How does a nanobody hold a protein whose surface mixes greasy side chains with charged ones? Burying leucine or tryptophan pays, but covering an arginine or glutamate can cost more than it earns. That is the problem posed by this MoaD/ThiS family protein from a Thorarchaeota archaeon.

Target, possibly one domain of the protein: MSWVSCLTQDLRTIRATLVEVTSTKTVADLLHELNLSTDHVVLVDGQRLELDALVNENDRVVVLPLITGG

Starting nanobody: QVQLQESGGGLVQAGGSLRLSCAASGHTNNIYAMGWFRQAPGKEREFVGAINFVYDTISYADSVKDRFTISRDNAKNTVYLEMNNLKPEDTAVYYCAALEWTLIDGYFVIDYEYWGQGTQVTVSS

In silico complex, binder last:
């Protein structure tokens, strides 16, 4: 079964951060406020957002480290 | 729960093309990946290809990567398998599968796997 190649390299539990957004801002600005680099994936409602996209007050935002090598 | 429904299978002559669709419904907000598997008579189920929704990557089995294309409809939770230059050895039941992620105590975990019922593809010589 090759689901492993779809899941990325090491099948490791990925530490994620659930973030409360207090005012509308870009993904890039949110990451900066969290002292995180732009090497992160940001999800809202399961949808990945680009760095210039907006996150809004009360969005359920999940932040993950970007995993390269896929 | 996620429900998967395949469509688009059928009978086609060698060298022909088919497009399979897989529609996901139910609780679809946390899909990690969707993909295609196939099982020919007397053989084990084998990976065909998958699209990762979180990291935006697509992968294929070596046997099909020059002939098959996976895509998704961004407006819908639908994934497609475009099969070109079909060969008799591509004859199989094709299954859509999905992986769902969850957060458990701050950890991103792949918890659930869902399967469709399958759609028959028959390639005649």
């Amino acid at each position: 079964m090759s689901w492993v190649s779809c899941l990325t390299q090491d099948l490791r539990t990925i530490r994620a951060t659930l973030v409360e957004v207090t005012s509308t801002k870009t993904v890039a600005d949110l990451l900066h406020e969290l002292n995180l680099s732009t090497d992160h994936v940001v999800l809202v409602d399961g949808q990945r957002l680009e760095l210039d996209a907006l996150v809004n007050e009360n969005d359920r935002v999940v932040v993950l480290p970007l995993i390269t090598g896929g | 729960q996620v429900q998967l429904q395949e469509s688009g299978g059928g009978l086609v002559q060698a060298g022909g093309s088919l497009r399979l669709s897989c529609a996901a419904s139910g609780h679809t907000n946390n899909i990690y990946a969707m993909g295609w598997f196939r099982q020919a008579p007397g053989k084990e189920r084998e990976f065909v290809g998958a699209i990762n929704f979180v990291y935006d990557t697509i992968s294929y089995a070596d046997s099909v990567k020059d002939r098959f294309t996976i895509s998704r409809d961004n407006a819908k939770n639908t994934v497609y398998l475009e099969m070109n230059n079909l060969k008799p050895e591509d004859t199989a039941v094709y299954y859509c599968a999905a992986l769902e992620w969850t957060l458990i105590d701050g950890y991103f975990v792949i918890d659930y796997e869902y399967w469709g019922q399958g759609t028959q593809v028959t390639v005649s010589s």

Every structure here is a computed model, and every binding outcome is a prediction drawn from those models. Numbering runs sequentially along each chain rather than following an antibody scheme. Each round mutates the working design, the best nanobody so far.

Q: What does I51->G do in CDR2?

A: Predicted binding is about the same, so I51 stays. Neither residue touches the target consistently. The salt bridge from binder D56 to target R48 disappears, apparently at little cost.

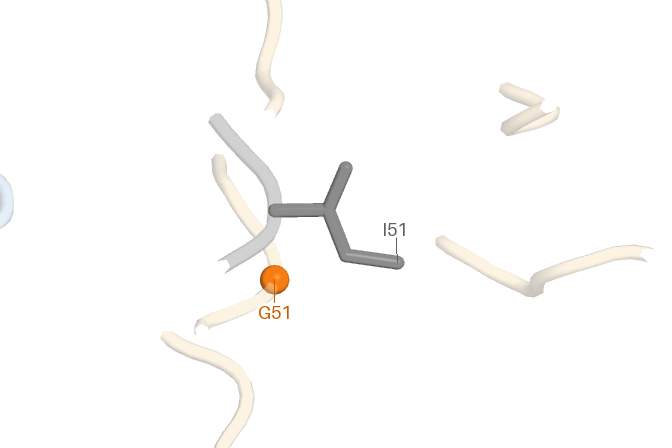
I51->G, with no target residue near enough to draw; close-ups show old side chains in gray, new ones in orange and target residues in blue. Each close-up shows one of several predicted models, with close polar atoms joined by dashes; the discussion ignores those that don't recur across predictions.

Q: How does L99->S fare in CDR3?

A: The variant is predicted to bind worse and is dropped. Leucine lies against target W3, whereas serine leaves the model without a reliable binding arrangement. A small polar group probably covers that indole ring poorly.

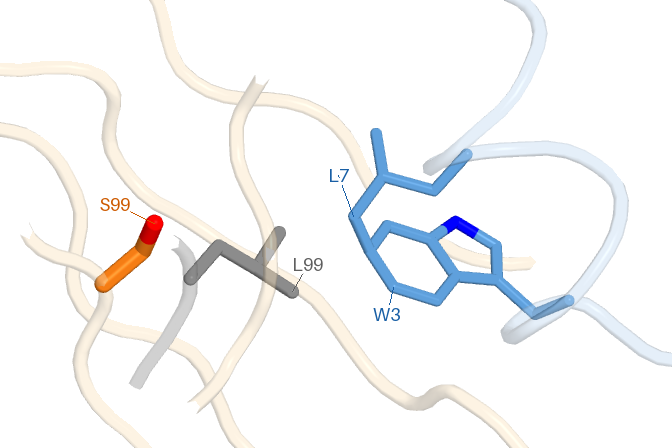
L99->S beside target W3 and L7.

Q: What about A97->W, also in CDR3?

A: Predicted binding is weaker, and alanine stays. Its methyl group meets target W3, but with tryptophan the complex becomes uncertain. So large a side chain may not fit here.

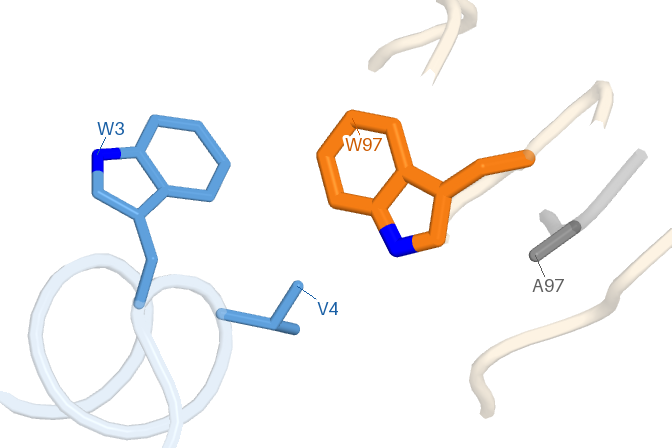
A97->W beside target W3 and V4.

Q: What comes of G35->L in CDR1?

A: It is predicted to impair binding and is discarded. Glycine only grazes target W3, and the leucine variant has no convincing placement. The absence of a side chain may be what leaves room for the target's ring.

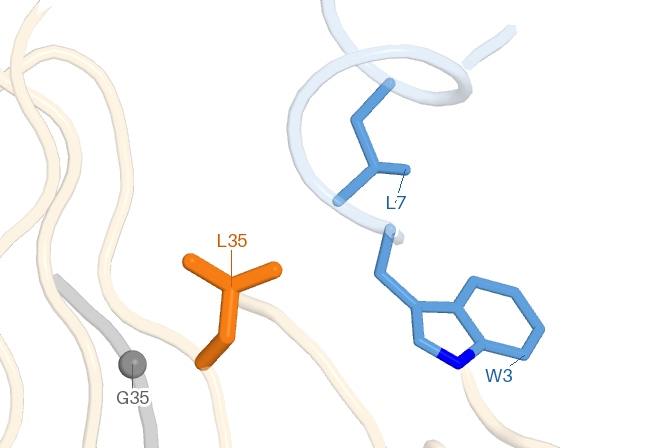
G35->L near target W3 and L7.

Q: How does V54->D play out in CDR2?

A: This is a poorer predicted binder, so valine remains. V54 makes a backbone hydrogen bond to target R48, while the aspartate variant cannot be placed with confidence. Burying a charge near target V41, L43 and L64 could outweigh any attraction to the arginine.

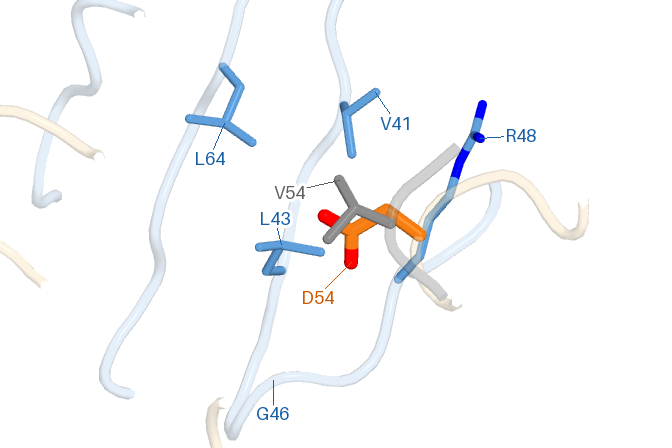
V54->D, laid onto the earlier design's pose, near target V41, L43, R48 and L64.

Q: What happens with D56->W in the same loop?

A: Predicted binding is stronger, and this becomes the working design. Aspartate forms a salt bridge with target R48 but also sits near the negative E50. Tryptophan spreads across target R48, L49 and E50. Broad contact and relief from repulsion seem worth more than the ion pair.

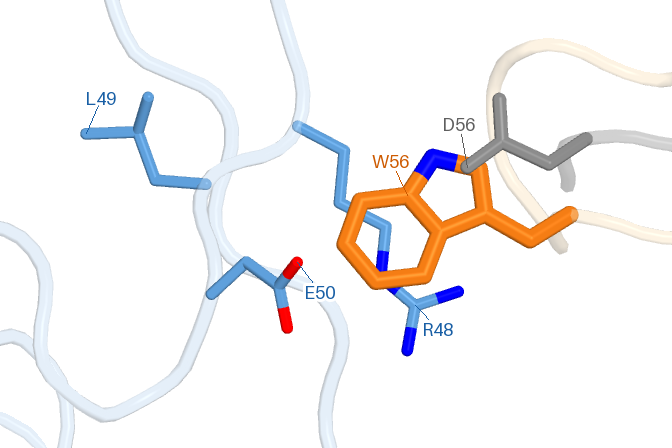
D56->W with target R48, L49 and E50.

Q: What is the effect of N29->G in CDR1?

A: The prediction hardly moves, and N29 is retained. Asparagine brushes target D45, G46 and Q47, and glycine still brushes the first two. This side chain appears to contribute little at this stage.

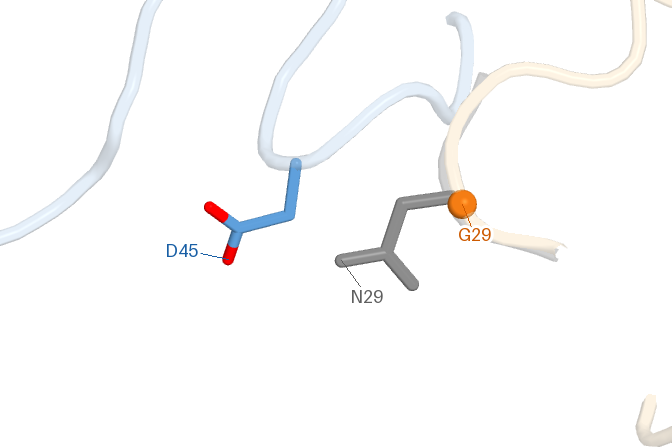
N29->G near target D45.

Q: And Y55->F in CDR2?

A: It is predicted to improve binding and joins W56 in the working design. Tyrosine contacts target V41, L66 and I67 and makes a backbone hydrogen bond to R48. Phenylalanine keeps all this and adds target L11 and L64. Elsewhere, binder F108 reaches target L11 and binder I110 reaches target T8. Without its hydroxyl, the ring probably settles more easily into this nonpolar patch.

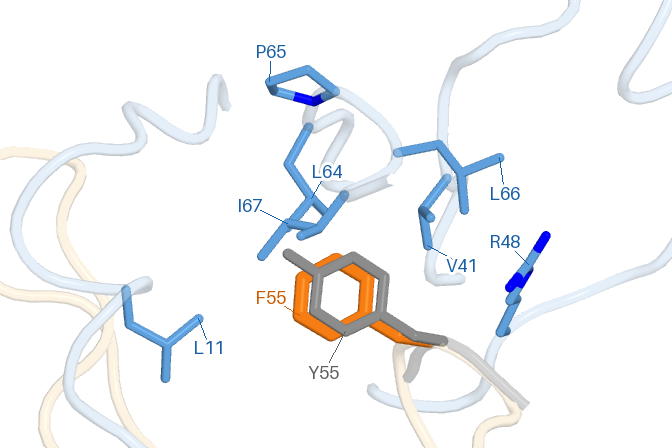
Y55->F among target L11, V41, L64, L66 and I67.

Q: Where does Y107->N in CDR3 lead?

A: Predicted binding holds level, and tyrosine stays. Ring packing against target R15 gives way to a hydrogen bond with it, while binder L99 picks up target L7. The arginine seems to accept either kind of partner.

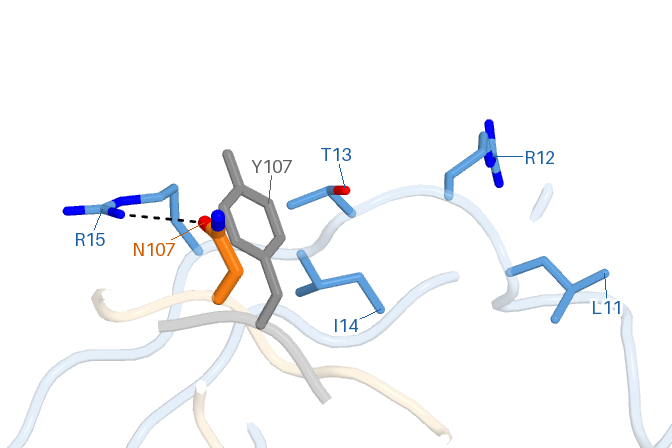
Y107->N beside target R12, T13, I14 and R15.

Q: How does Y32->M do in CDR1?

A: It is inferior by the score and is set aside. Tyrosine rests on target L11 and hydrogen bonds to the backbone of target L7. Methionine keeps only the L11 contact, and binder A33 loses target W3. New contacts from binder A50 and Y107 apparently fail to compensate.

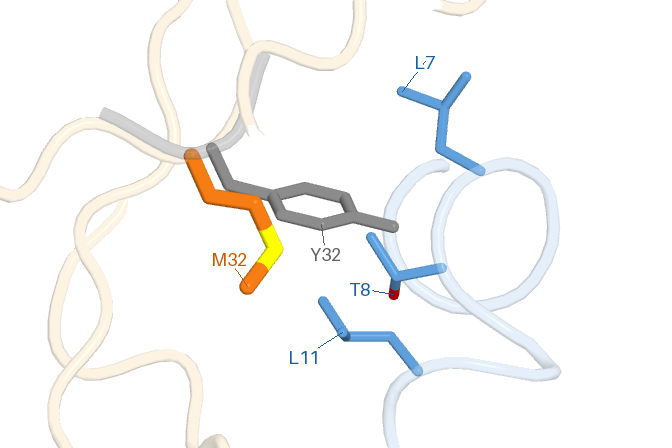
Y32->M beside target L7, T8 and L11.

Q: What does A97->P do?

A: Predicted binding is essentially unchanged, so A97 remains. Compact proline touches target W3 as alanine does. Binder A33 loses that ring, but binder N29 and E113 gain hydrogen bonds and binder F108 reaches target L43, with no net benefit.

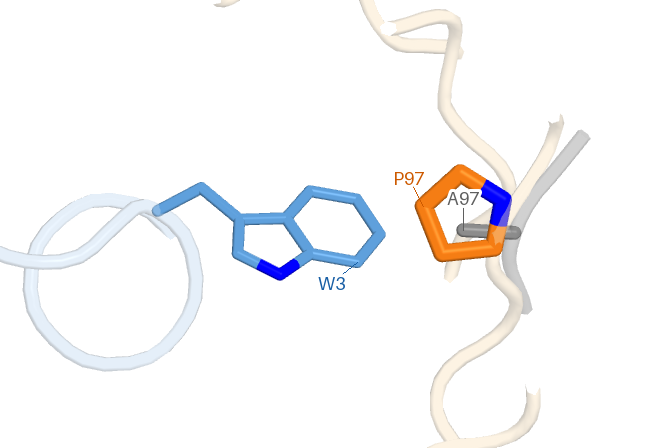
A97->P beside target W3.

Q: What follows from L99->F?

A: It is predicted to bind about equally well and is not adopted. Both side chains cover target W3 and V4. Together with the serine result, this suggests that a sizable hydrophobic group matters more than its exact shape.

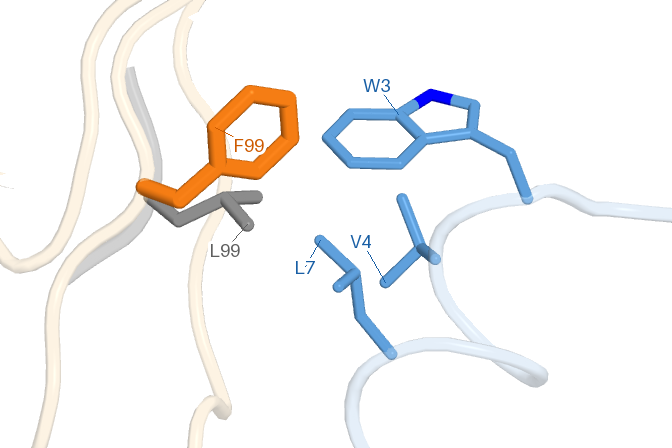
L99->F with target W3, V4 and L7.

Q: How about A97->F?

A: The prediction is a draw, leaving alanine in place. Phenylalanine contacts target L7 instead of W3, and binder A33 and A50 also lose W3. Some bulk is therefore tolerated, perhaps through rearrangement, although the earlier tryptophan was tested on a different working design.

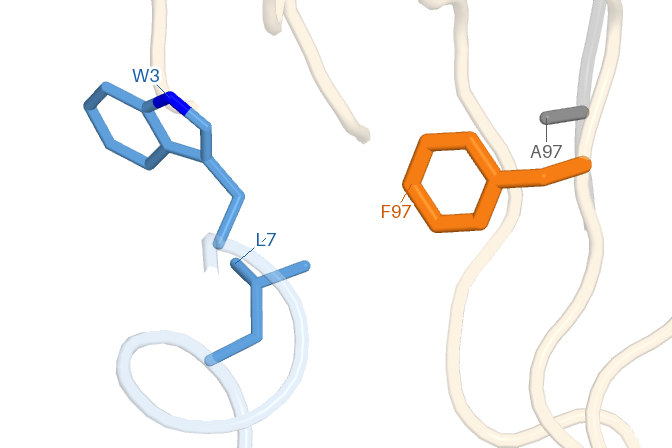
A97->F near target W3 and L7.

Q: What does I110->F change in CDR3?

A: Very little in predicted binding, so I110 stays. Either residue lies on target T8 and L11. Binder Y107 and F108 gain contacts while binder A50 loses target W3, and the ring brings no evident advantage.

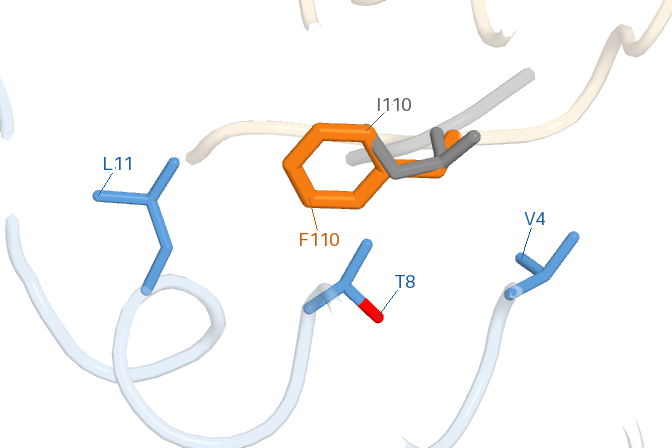
I110->F with target V4, T8 and L11.

Q: What is the result of Y32->N?

A: Predicted binding is far weaker, and tyrosine is kept. The model no longer finds a dependable complex. Asparagine is probably too short to bond to the backbone of target L7 and too polar to cover L11, which methionine at least manages.

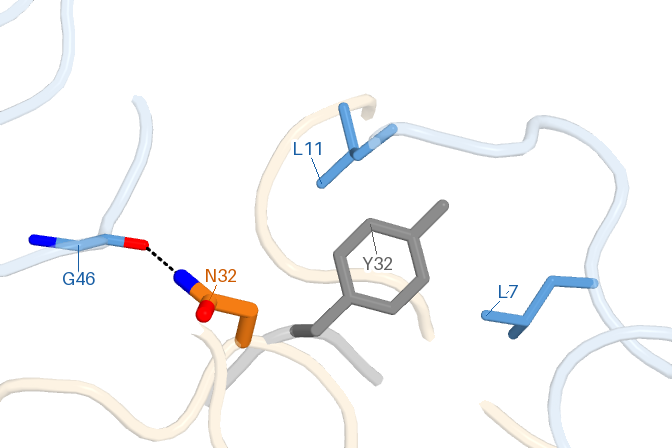
Y32->N near target L7, L11 and G46.

Q: How does N29->Y turn out?

A: The variant is predicted to bind worse and is left behind. Like asparagine, tyrosine only skims target D45, G46 and Q47, so the contacts do not explain the decline.

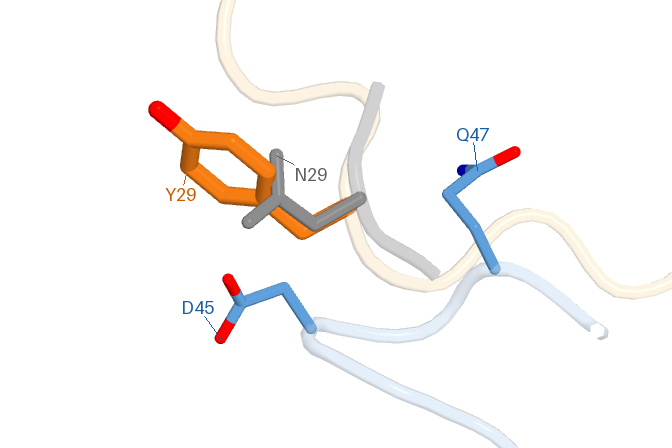
N29->Y near target D45 and Q47.

Q: What happens with W101->Q in CDR3?

A: This is a poorer predicted binder, and W101 stays. Tryptophan covers target L43 and G46, whereas glutamine just grazes G46. Binder F108 gains contact with target L43 but seemingly cannot replace the broad indole surface.

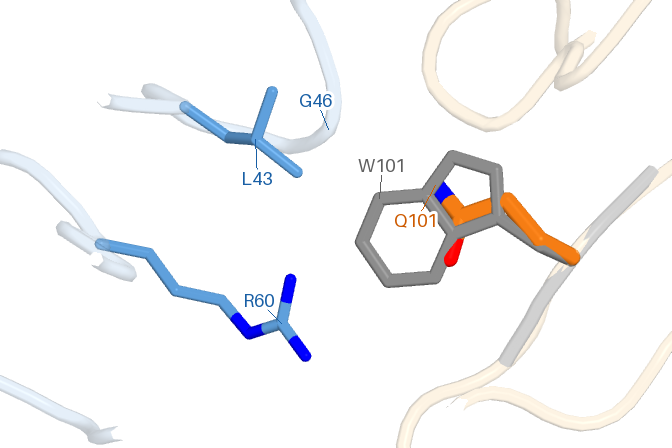
W101->Q with target L43, G46 and R60.

Q: What does F108->L do in CDR3?

A: Predicted binding is much stronger, giving a new working design. Phenylalanine touches target L11 and L64, and leucine only L11. Binder L103 and I110 also lose contacts, with target V62 and T8 respectively. The gains lie elsewhere: binder T28 makes a backbone hydrogen bond to target Q47, binder N29 bonds to the backbone of target D45, and framework F37 meets target M1. The smaller side chain may let the whole nanobody seat better.

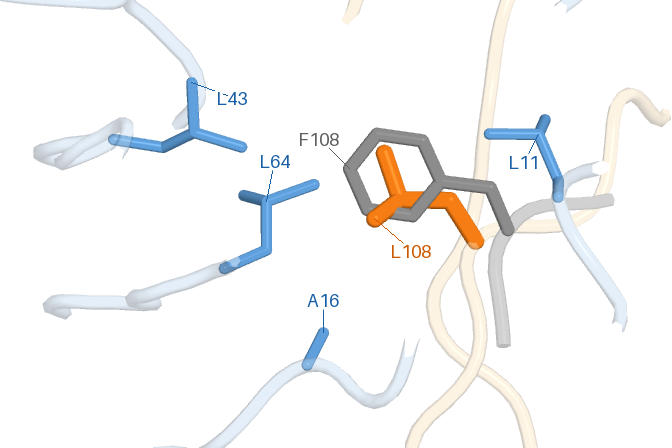
F108->L among target L11, A16, L43 and L64.

Q: And G106->E in the same loop?

A: Predicted binding is neither stronger nor weaker, so glycine remains. Both residues pair backbone to backbone with target A16. Glutamate adds packing and a salt bridge with target R15, and binder Y32 gains packing on target L7. The cost of stripping water from the charges may cancel the attraction.

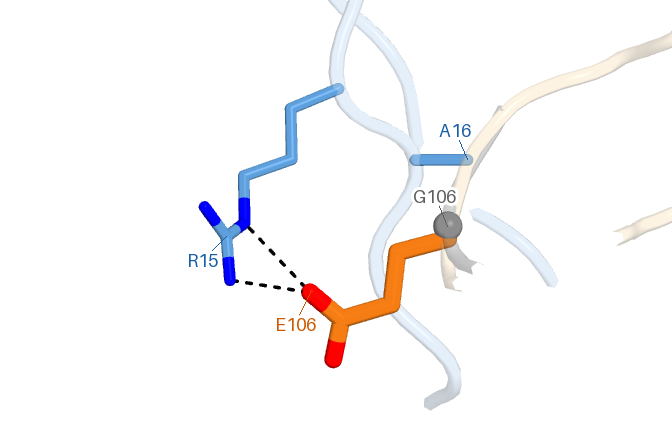
G106->E with target R15 and A16.

The best design overall carries Y55->F + D56->W + F108->L. It is predicted to bind far better than the start, with a confidently modeled interface.

Final nanobody: QVQLQESGGGLVQAGGSLRLSCAASGHTNNIYAMGWFRQAPGKEREFVGAINFVFWTISYADSVKDRFTISRDNAKNTVYLEMNNLKPEDTAVYYCAALEWTLIDGYLVIDYEYWGQGTQVTVSS

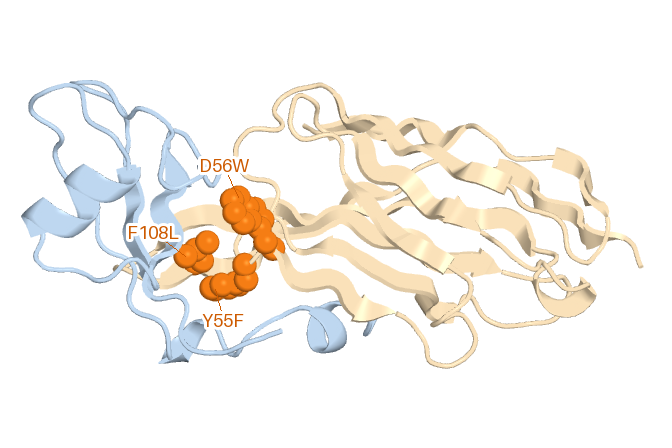
The final complex, with the target in pale blue, the binder in pale orange and the mutated side chains as orange spheres.

What does this target want? The predictions favor well-fitted hydrophobic cover. Target W3 is surrounded by binder F37, F47, A50, A97 and L99, with leucine or phenylalanine suiting position 99 and glycine preferred to leucine at nearby 35. Target L11 gathers binder Y32, F55, L108 and I110. Here the models prefer tyrosine at 32, a ring without a hydroxyl at 55, and leucine over phenylalanine at 108. Binder V54 and W101 cover target L43, and a broad aromatic at 56 suits the target stretch from R48 to E50.

The hydrogen bonds in the final model rely on backbone atoms, linking binder 28 and 29 to target D45 and Q47, binder 54 and 55 to target R48, and binder 106 to target A16.

The predictions argue against polar or charged replacements at binder 32, 54, 99 and 101, and against tyrosine at 29 or tryptophan at 97. They give little reason to chase salt bridges with target R15 or R48.